# Side-chain replacements in a minibinder against a Fusobacteriaceae glutaredoxin

A methionine, flexible and nonpolar, stood out from a strand at the binding site of this glutaredoxin from Fusobacteriaceae. Beside it ran a helix bearing a second methionine and two isoleucines, with lysines around the edge of the patch. A 78-residue minibinder faced this surface with its second and third helices.

Target sequence: MIQIYGKENCSNCKILKNILDDRNIPYDYIEDIKTLMIIGSKEKIMSAPIISYNSNFYSMTKFLEVINL

Starting binder sequence: NIMKRLIKILDRFLELIPELPEYAEWYDFFLTLKEMVEADEKGESKKKKISKEELEIIANGNQKMLNELEEKYKEKNQ

A model of the two together, with the target as the first chain:
């Protein structure tokens, strides 16, 4: 399951959703600034979006690498 | 106290990131976090309040990351 943690007015969040939508890859999008900041601080991922996949957290760049996109 | 500590940490990040291009994406994230904490401190936020426990998690994680960035900045400017 892919879960995308985003924030309001987030260009990269929109880009990632479009990439996944174009490839018919299902995901949940969670827009909650507090949750985003807590996860980012704990995982040392200080960018948006943050993606939960296969029990790991990734930056957008790392996530795209993991799924070979 | 904890909010003020966190704001100082974030201010230092915002000062350092322009000197470290590989961390450029972090600038917007830290600015957003600082704005959220400042709004919460002033009681101006309409969103969920940040608990003391959550603030400690954020502050401790950011302090560790700040220490790492300070080392990289020091290496760059040797």
């Amino acid at each position: 399951m892919i879960q995308i943690y985003g924030k309001e007015n987030c260009s990269n969040c929109k880009i990632l959703k479009n990439i996944l939508d174009d490839r018919n890859i299902p995901y949940d999008y969670i827009e909650d600034i507090k949750t985003l900041m807590i996860i980012g601080s704990k995982e040392k991922i200080m960018s948006a979006p943050i993606i939960s996949y296969n029990s790991n957290f990734y930056s957008m760049t790392k996530f795209l690498e993991v799924i070979n996109l | 106290n904890i909010m003020k500590r966190l704001i100082k940490i974030l201010d230092r990040f915002l000062e350092l990131i322009p000197e470290l291009p590989e961390y450029a994406e972090w600038y917007d994230f830290f600015l957003t976090l600082k704005e959220m904490v400042e709004a919460d401190e002033k009681g101006e936020s309409k969103k969920k309040k940040i608990s003391k426990e959550e603030l400690e998690i954020i502050a401790n994680g950011n302090q560790k990351m700040l220490n790492e960035l300070e080392e990289k900045y020091k290496e760059k400017n040797q």

The structures and outcomes described here were computed from a structural model, so they are plausible predictions that no measurement has confirmed. Each round made replacements in the best design so far and was compared with it. Residues belong to the binder unless marked as the target's.

## Round 1: isoleucine 50 to phenylalanine

Changing loop residue isoleucine 50 to phenylalanine was predicted to boost binding greatly, and the replacement was carried forward. Ile50 had made no steady contact, whereas Phe50 lay against target Lys34. The larger, flat ring probably reached the nonpolar stem of the lysine more easily. Met36 also met that lysine and Phe29 reached target Ala48, although the losses included the salt bridge from Asp28 to target Lys7.

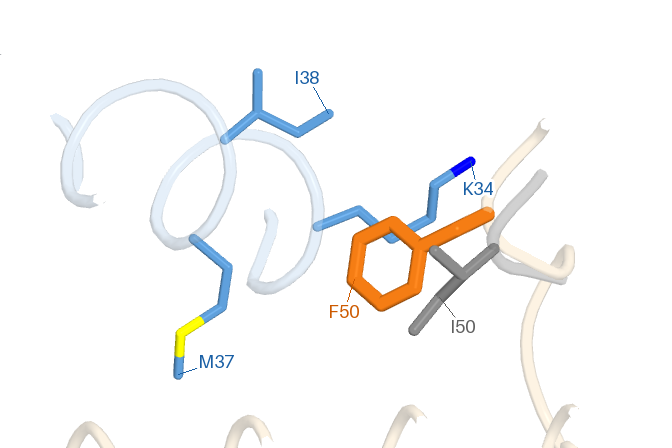
Isoleucine 50 to phenylalanine, with the old side chain in gray, the new one in orange and target Lys34, Met37 and Ile38 in blue. Dashes in these pictures mark polar contacts in a single prediction; the text follows the consensus of the predictions, so the two can differ.

## Round 2: phenylalanine 29 to valine, isoleucine 57 to tyrosine

Phenylalanine 29 to valine in helix 2, together with isoleucine 57 to tyrosine in helix 3, gave a large predicted loss. Neither was kept. Val29 still touched target Met37, Met46 and Ser47 but fell short of target Leu36 and Ala48. Tyr57 stayed on target Lys42 and added target Ile38. The smaller valine may have left a gap, though the two effects could not be separated.

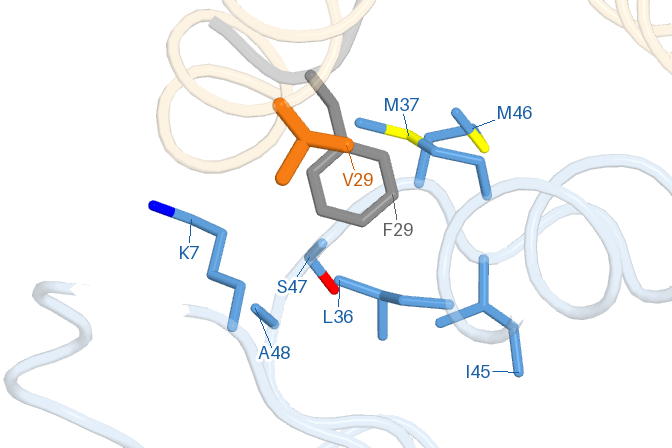
Phenylalanine 29 to valine, with target Leu36, Met37, Met46, Ser47 and Ala48.

## Round 3: methionine 36 to leucine

Methionine 36 to leucine, in helix 2, left predicted binding about the same, and Met36 stayed. Leucine held on to target Ile33 and Lys34 but let go of target Met37. Elsewhere, Asp40 formed a salt bridge with target Lys34, and the contacts of Phe29 shifted. A different nonpolar side chain of similar size seemed adequate here.

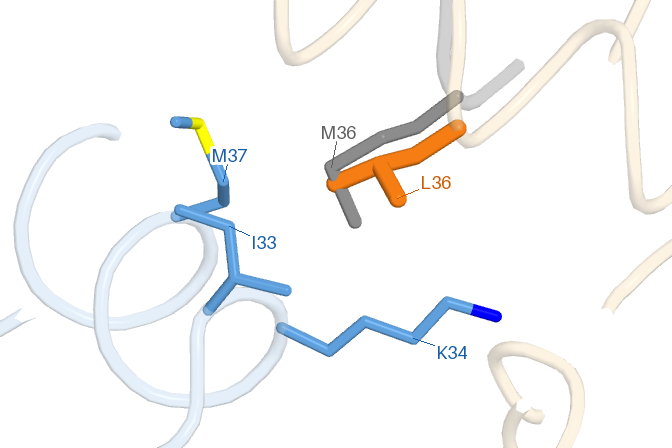
Methionine 36 to leucine, beside target Ile33, Lys34 and Met37.

## Round 4: isoleucine 58 to proline

Changing isoleucine 58 to proline was predicted to diminish binding sharply and was not adopted. From helix 3, Ile58 had rested on target Ile38 and Ser41, but proline reached only the serine. Proline also lacks the backbone hydrogen that helical bonding requires, so it may have distorted the helix as well as giving up nonpolar contact.

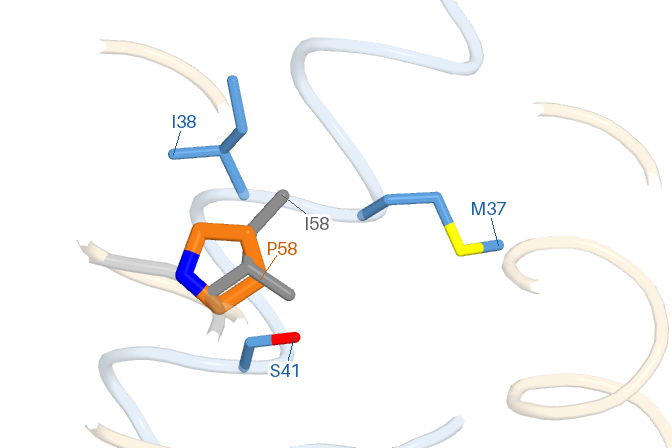
Isoleucine 58 to proline, with target Met37, Ile38 and Ser41.

## Round 5: tryptophan 26 to glutamine

Tryptophan 26 to glutamine, in helix 2, made little difference to predicted binding, so Trp26 remained. Both side chains leaned on target Met46, although Met65 lost touch with target Ser41. In this design, a large aromatic ring appeared dispensable at position 26.

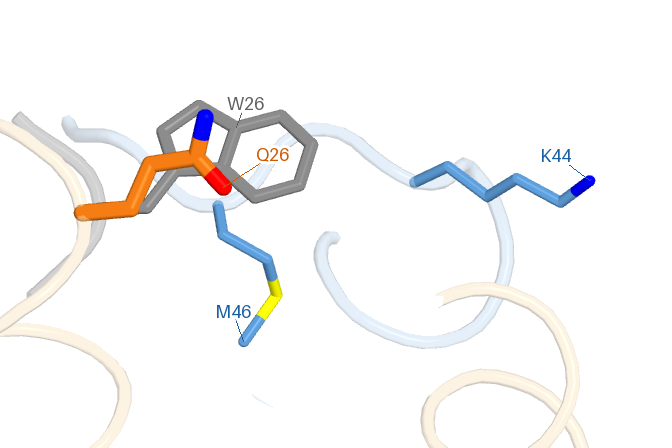
Tryptophan 26 to glutamine, near target Lys44 and Met46.

## Round 6: phenylalanine 50 to tyrosine

Phenylalanine 50 to tyrosine brought a large predicted loss, and the loop kept its phenylalanine. Tyrosine preserved the contact with target Lys34 and added target Ile38, while Met36 slipped off target Met37. These small shifts did not explain the size of the loss. The added hydroxyl may have been costly to shield from water.

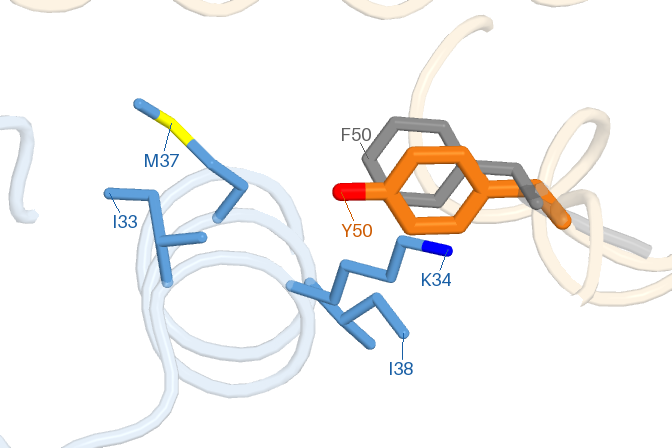
Phenylalanine 50 to tyrosine, with target Ile33, Lys34, Met37 and Ile38.

## Round 7: phenylalanine 30 to alanine

Trimming phenylalanine 30 to alanine, in helix 2, was predicted to boost binding, and this became the best design so far. Phe30 had pressed against target Met46, which Ala30 only grazed. Thr32 regained target Ile33, and Phe29 lost target Ala48. The contacts offered no clear reason for the gain, though removing a bulky ring might have let the helix settle more comfortably.

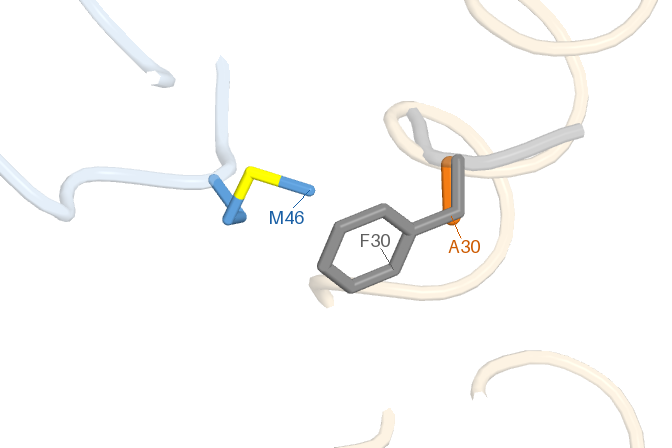
Phenylalanine 30 to alanine, next to target Met46.

## Round 8: glutamate 25 to glutamine, methionine 36 to alanine

Pairing glutamate 25 to glutamine with methionine 36 to alanine, both in helix 2, produced a predicted loss, and both were dropped. Position 25 touched target Ser47 either way. Ala36, however, gave up the contacts with target Ile33, Lys34 and Met37, and Phe50 came away from target Ile38. Since leucine had been tolerated, lost bulk at position 36 was a plausible cause, but the charge removed at position 25 could also have mattered.

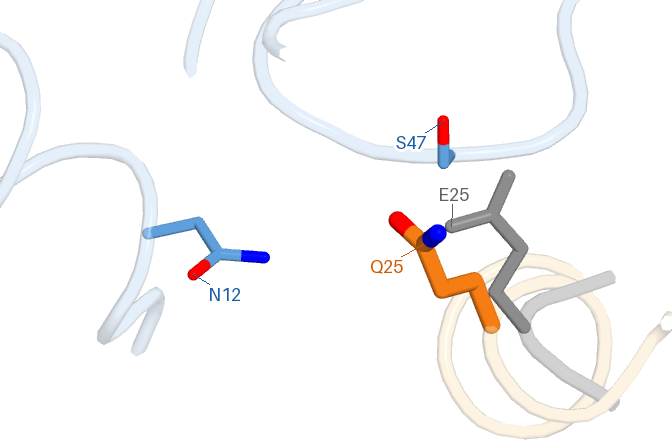
Glutamate 25 to glutamine, with target Asn12 and Ser47.

## Round 9: phenylalanine 50 to tyrosine

Phenylalanine 50 to tyrosine, now in the design carrying Ala30, was again predicted to diminish binding greatly. Phe50 stayed. Both rings lay on target Lys34 and Ile38, and tyrosine added a hydrogen bond to the backbone of that lysine. The contacts alone did not account for the result. Perhaps the new bond failed to repay the hydroxyl's lost bonds to water.

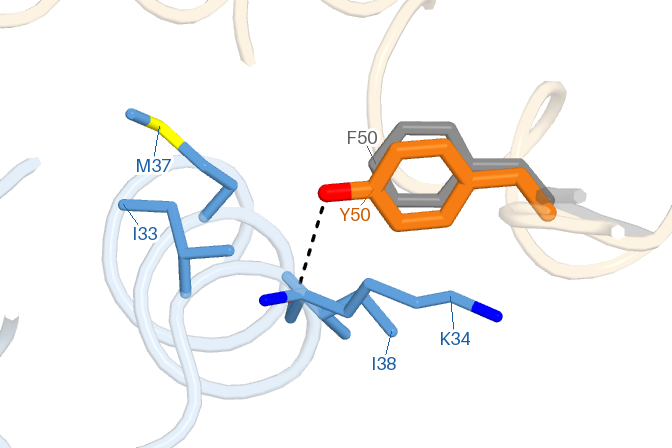
Phenylalanine 50 to tyrosine, beside target Ile33, Lys34, Met37 and Ile38.

## Round 10: lysine 48 to valine

With loop residue lysine 48 changed to valine, predicted binding was essentially unchanged, and Lys48 was retained. Valine settled against target Lys34, which the original side chain had only brushed. Meanwhile Met36 lost that same target residue and Phe50 lost target Ile38, so the changes may have cancelled out.

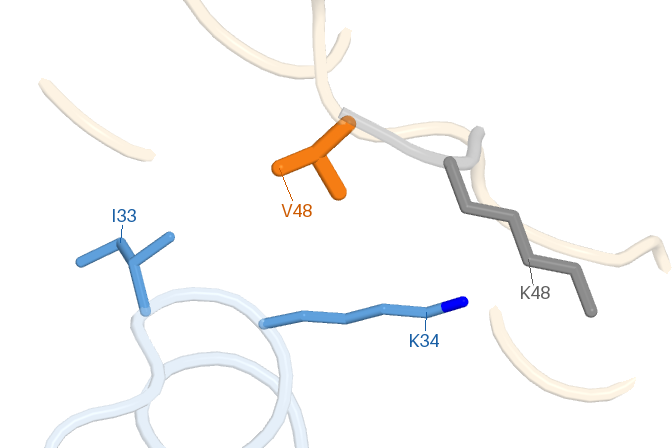
Lysine 48 to valine, with the old binder overlaid on the new pose near target Ile33 and Lys34.

## Round 11: leucine 33 to phenylalanine, glutamate 54 to lysine

Leucine 33 to phenylalanine in helix 2 and glutamate 54 to lysine in helix 3 together caused a steep predicted loss and were set aside. Position 33 still met target Met37, and position 54 still met target Ile38. The salt bridge to target Lys34 disappeared, although Lys48 gained a backbone hydrogen bond to that residue. Placing a positive charge near the target lysine was probably unfavorable, but crowding by Phe33 could not be excluded.

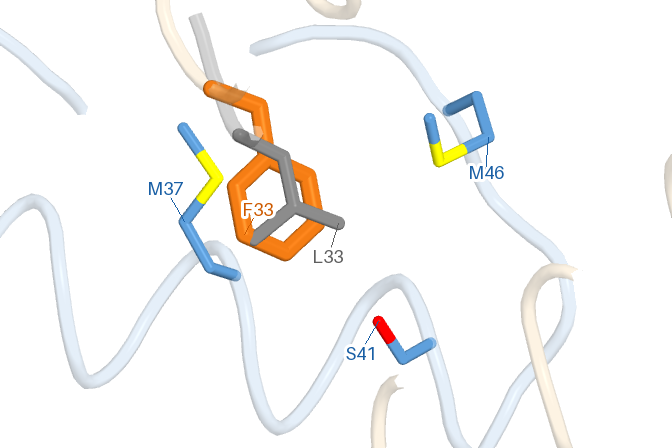
Leucine 33 to phenylalanine, with target Met37, Ser41 and Met46.

## Round 12: phenylalanine 29 to glutamate, glycine 61 to tyrosine

Phenylalanine 29 to glutamate, combined with glycine 61 to tyrosine, was predicted to diminish binding severely, and neither was kept. The binder could not be placed reliably, leaving its new contacts unknown. Phe29 had sat among target Leu36, Met37, Met46 and Ser47, while Gly61 in helix 3 had skimmed target Ser41. A charge in that largely nonpolar patch, or a ring where glycine left little room, could each have disrupted the fit.

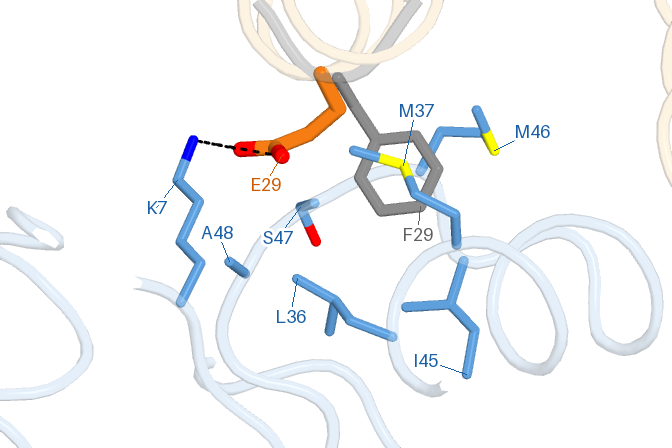
Phenylalanine 29 to glutamate, with target Leu36, Met37, Met46 and Ser47.

## Round 13: phenylalanine 29 to leucine

On its own, phenylalanine 29 to leucine gave a predicted loss, so Phe29 remained. Leucine touched the same target residues and also reached target Lys7. Yet Thr32, Met36 and Phe50 lost contact with target Ile33, Lys34 and Ile38, respectively. The aromatic ring probably filled this space better, a reading consistent with the valine and glutamate rounds.

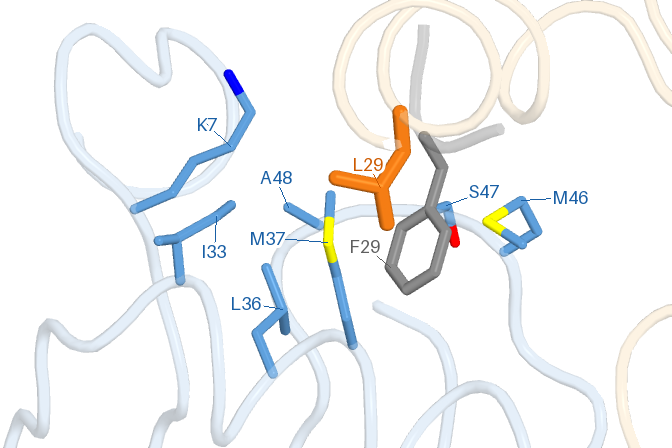
Phenylalanine 29 to leucine, among target Lys7, Leu36, Met37, Met46 and Ser47.

## Round 14: tryptophan 26 to arginine

Changing tryptophan 26 to arginine was predicted to diminish binding and was not carried forward. Arginine still lay on target Met46, but Glu25 lost target Ser47. Neutral glutamine had been tolerated here, so a positive charge may have suited this lysine-edged site poorly. Glutamine had been tried with Phe30 still present, however, which made the comparison imperfect.

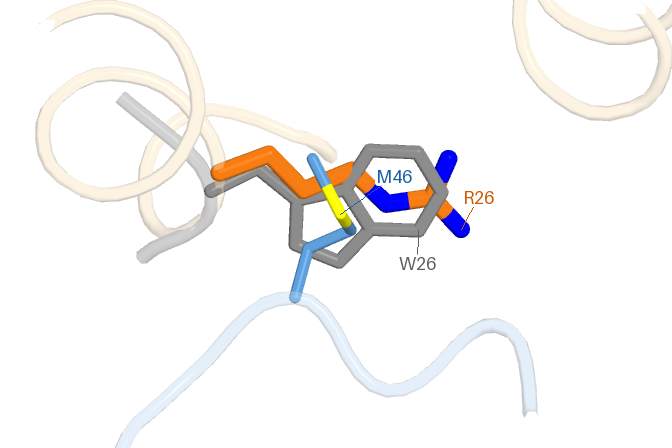
Tryptophan 26 to arginine, beside target Met46.

## Round 15: isoleucine 58 to lysine, glutamate 68 to tryptophan

Isoleucine 58 to lysine and glutamate 68 to tryptophan, both in helix 3, led to a large predicted loss and were discarded. No dependable arrangement of the complex emerged. Beforehand, Ile58 had covered target Ile38 and Ser41, while Glu68 had made only glancing contact with target Lys44. As with proline, losing the nonpolar isoleucine was a likely cause, though Trp68 may have contributed.

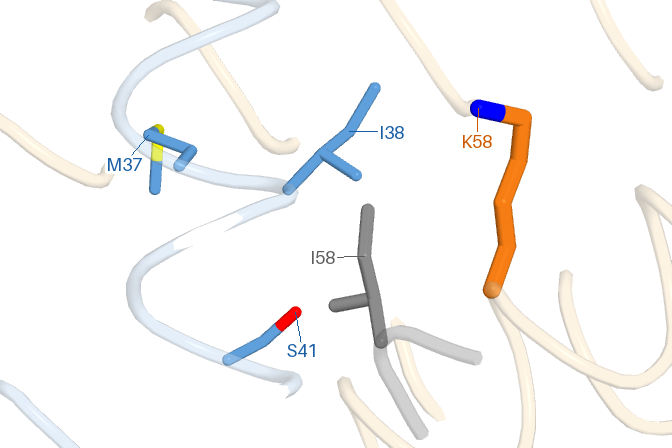
Isoleucine 58 to lysine, with target Met37, Ile38 and Ser41.

## Round 16: phenylalanine 13 to glutamate, asparagine 62 to glutamine

Phenylalanine 13 to glutamate in helix 1, along with asparagine 62 to glutamine in helix 3, yielded a predicted gain, and both entered the best design so far. Position 13 hardly reached target Met46 before or after. Gln62 preserved the hydrogen bond to target Ser41 and, being one carbon longer, also rested against target Met46. This round alone could not assign the credit.

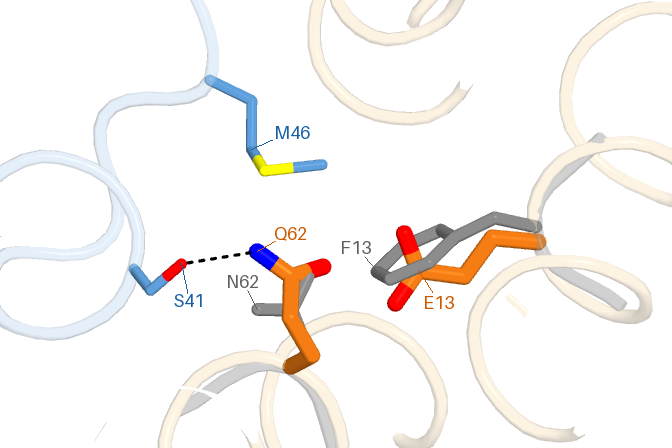
Asparagine 62 to glutamine and phenylalanine 13 to glutamate, with target Ser41 and Met46.

## Round 17: glutamine 62 to asparagine

Returning glutamine 62 to asparagine, with Glu13 left in place, was predicted to diminish binding, so Gln62 stayed. The hydrogen bond to target Ser41 survived, but the contact with target Met46 did not. This isolated a benefit of glutamine, probably from its longer reach. Whether Glu13 helped remained unsettled.

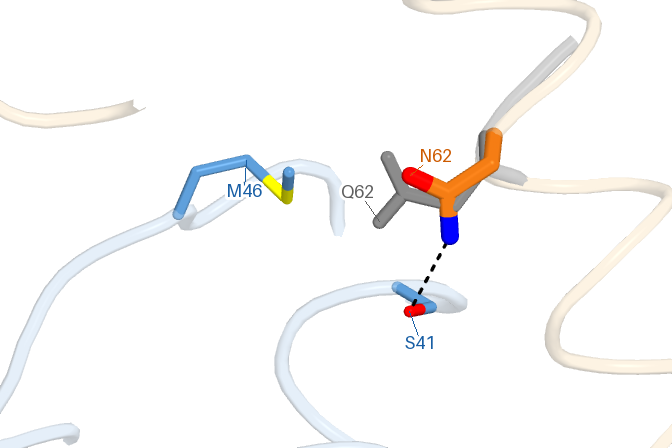
Glutamine 62 to asparagine, beside target Ser41 and Met46.

## The overall best design

The design from round 16 was the best of the series, with a large predicted gain in binding over the start. It carried phenylalanine 13 to glutamate, phenylalanine 30 to alanine, isoleucine 50 to phenylalanine and asparagine 62 to glutamine, and its interface was modelled with confidence.

Final binder sequence: NIMKRLIKILDRELELIPELPEYAEWYDFALTLKEMVEADEKGESKKKKFSKEELEIIANGQQKMLNELEEKYKEKNQ

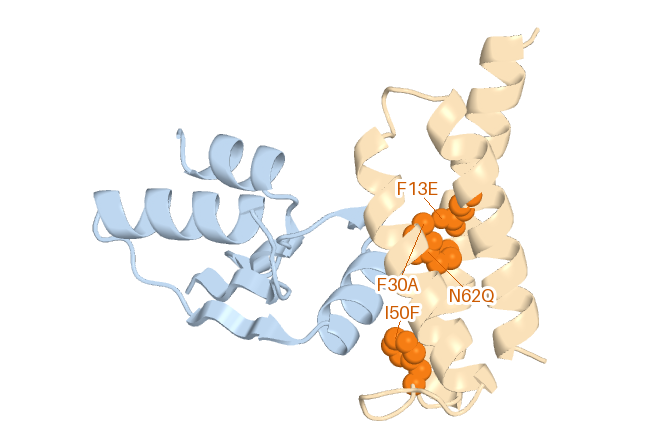
The whole final complex, with the target in pale blue, the binder in pale orange and the side chains that differ from the start as orange spheres.

## What this target wants from a binder

The predictions favored a nonpolar face spanning the target's helix and strand. Phenylalanine was preferred at position 29, across target Met37 and Met46, and at position 50, against target Lys34 and Ile38. Ile58 on target Ile38 and a methionine or leucine at position 36 also appeared useful, though some of that evidence came from paired replacements.

Around that face, the predictions favored glutamine at position 62, long enough to bond with target Ser41 while touching target Met46, and a small alanine over phenylalanine at position 30. Acidic Glu54 and Asp28 paired with target Lys34 and Lys7, respectively, although neither was tested alone. Position 26 tolerated glutamine, and position 48 tolerated valine.

The predictions argued against tyrosine at position 50, smaller side chains at 29, proline at 58 and arginine at 26. Less directly, they disfavored charges at 29 and 58 and a lysine at 54. How well a side chain suited its surroundings seemed to matter more than whether it added a contact.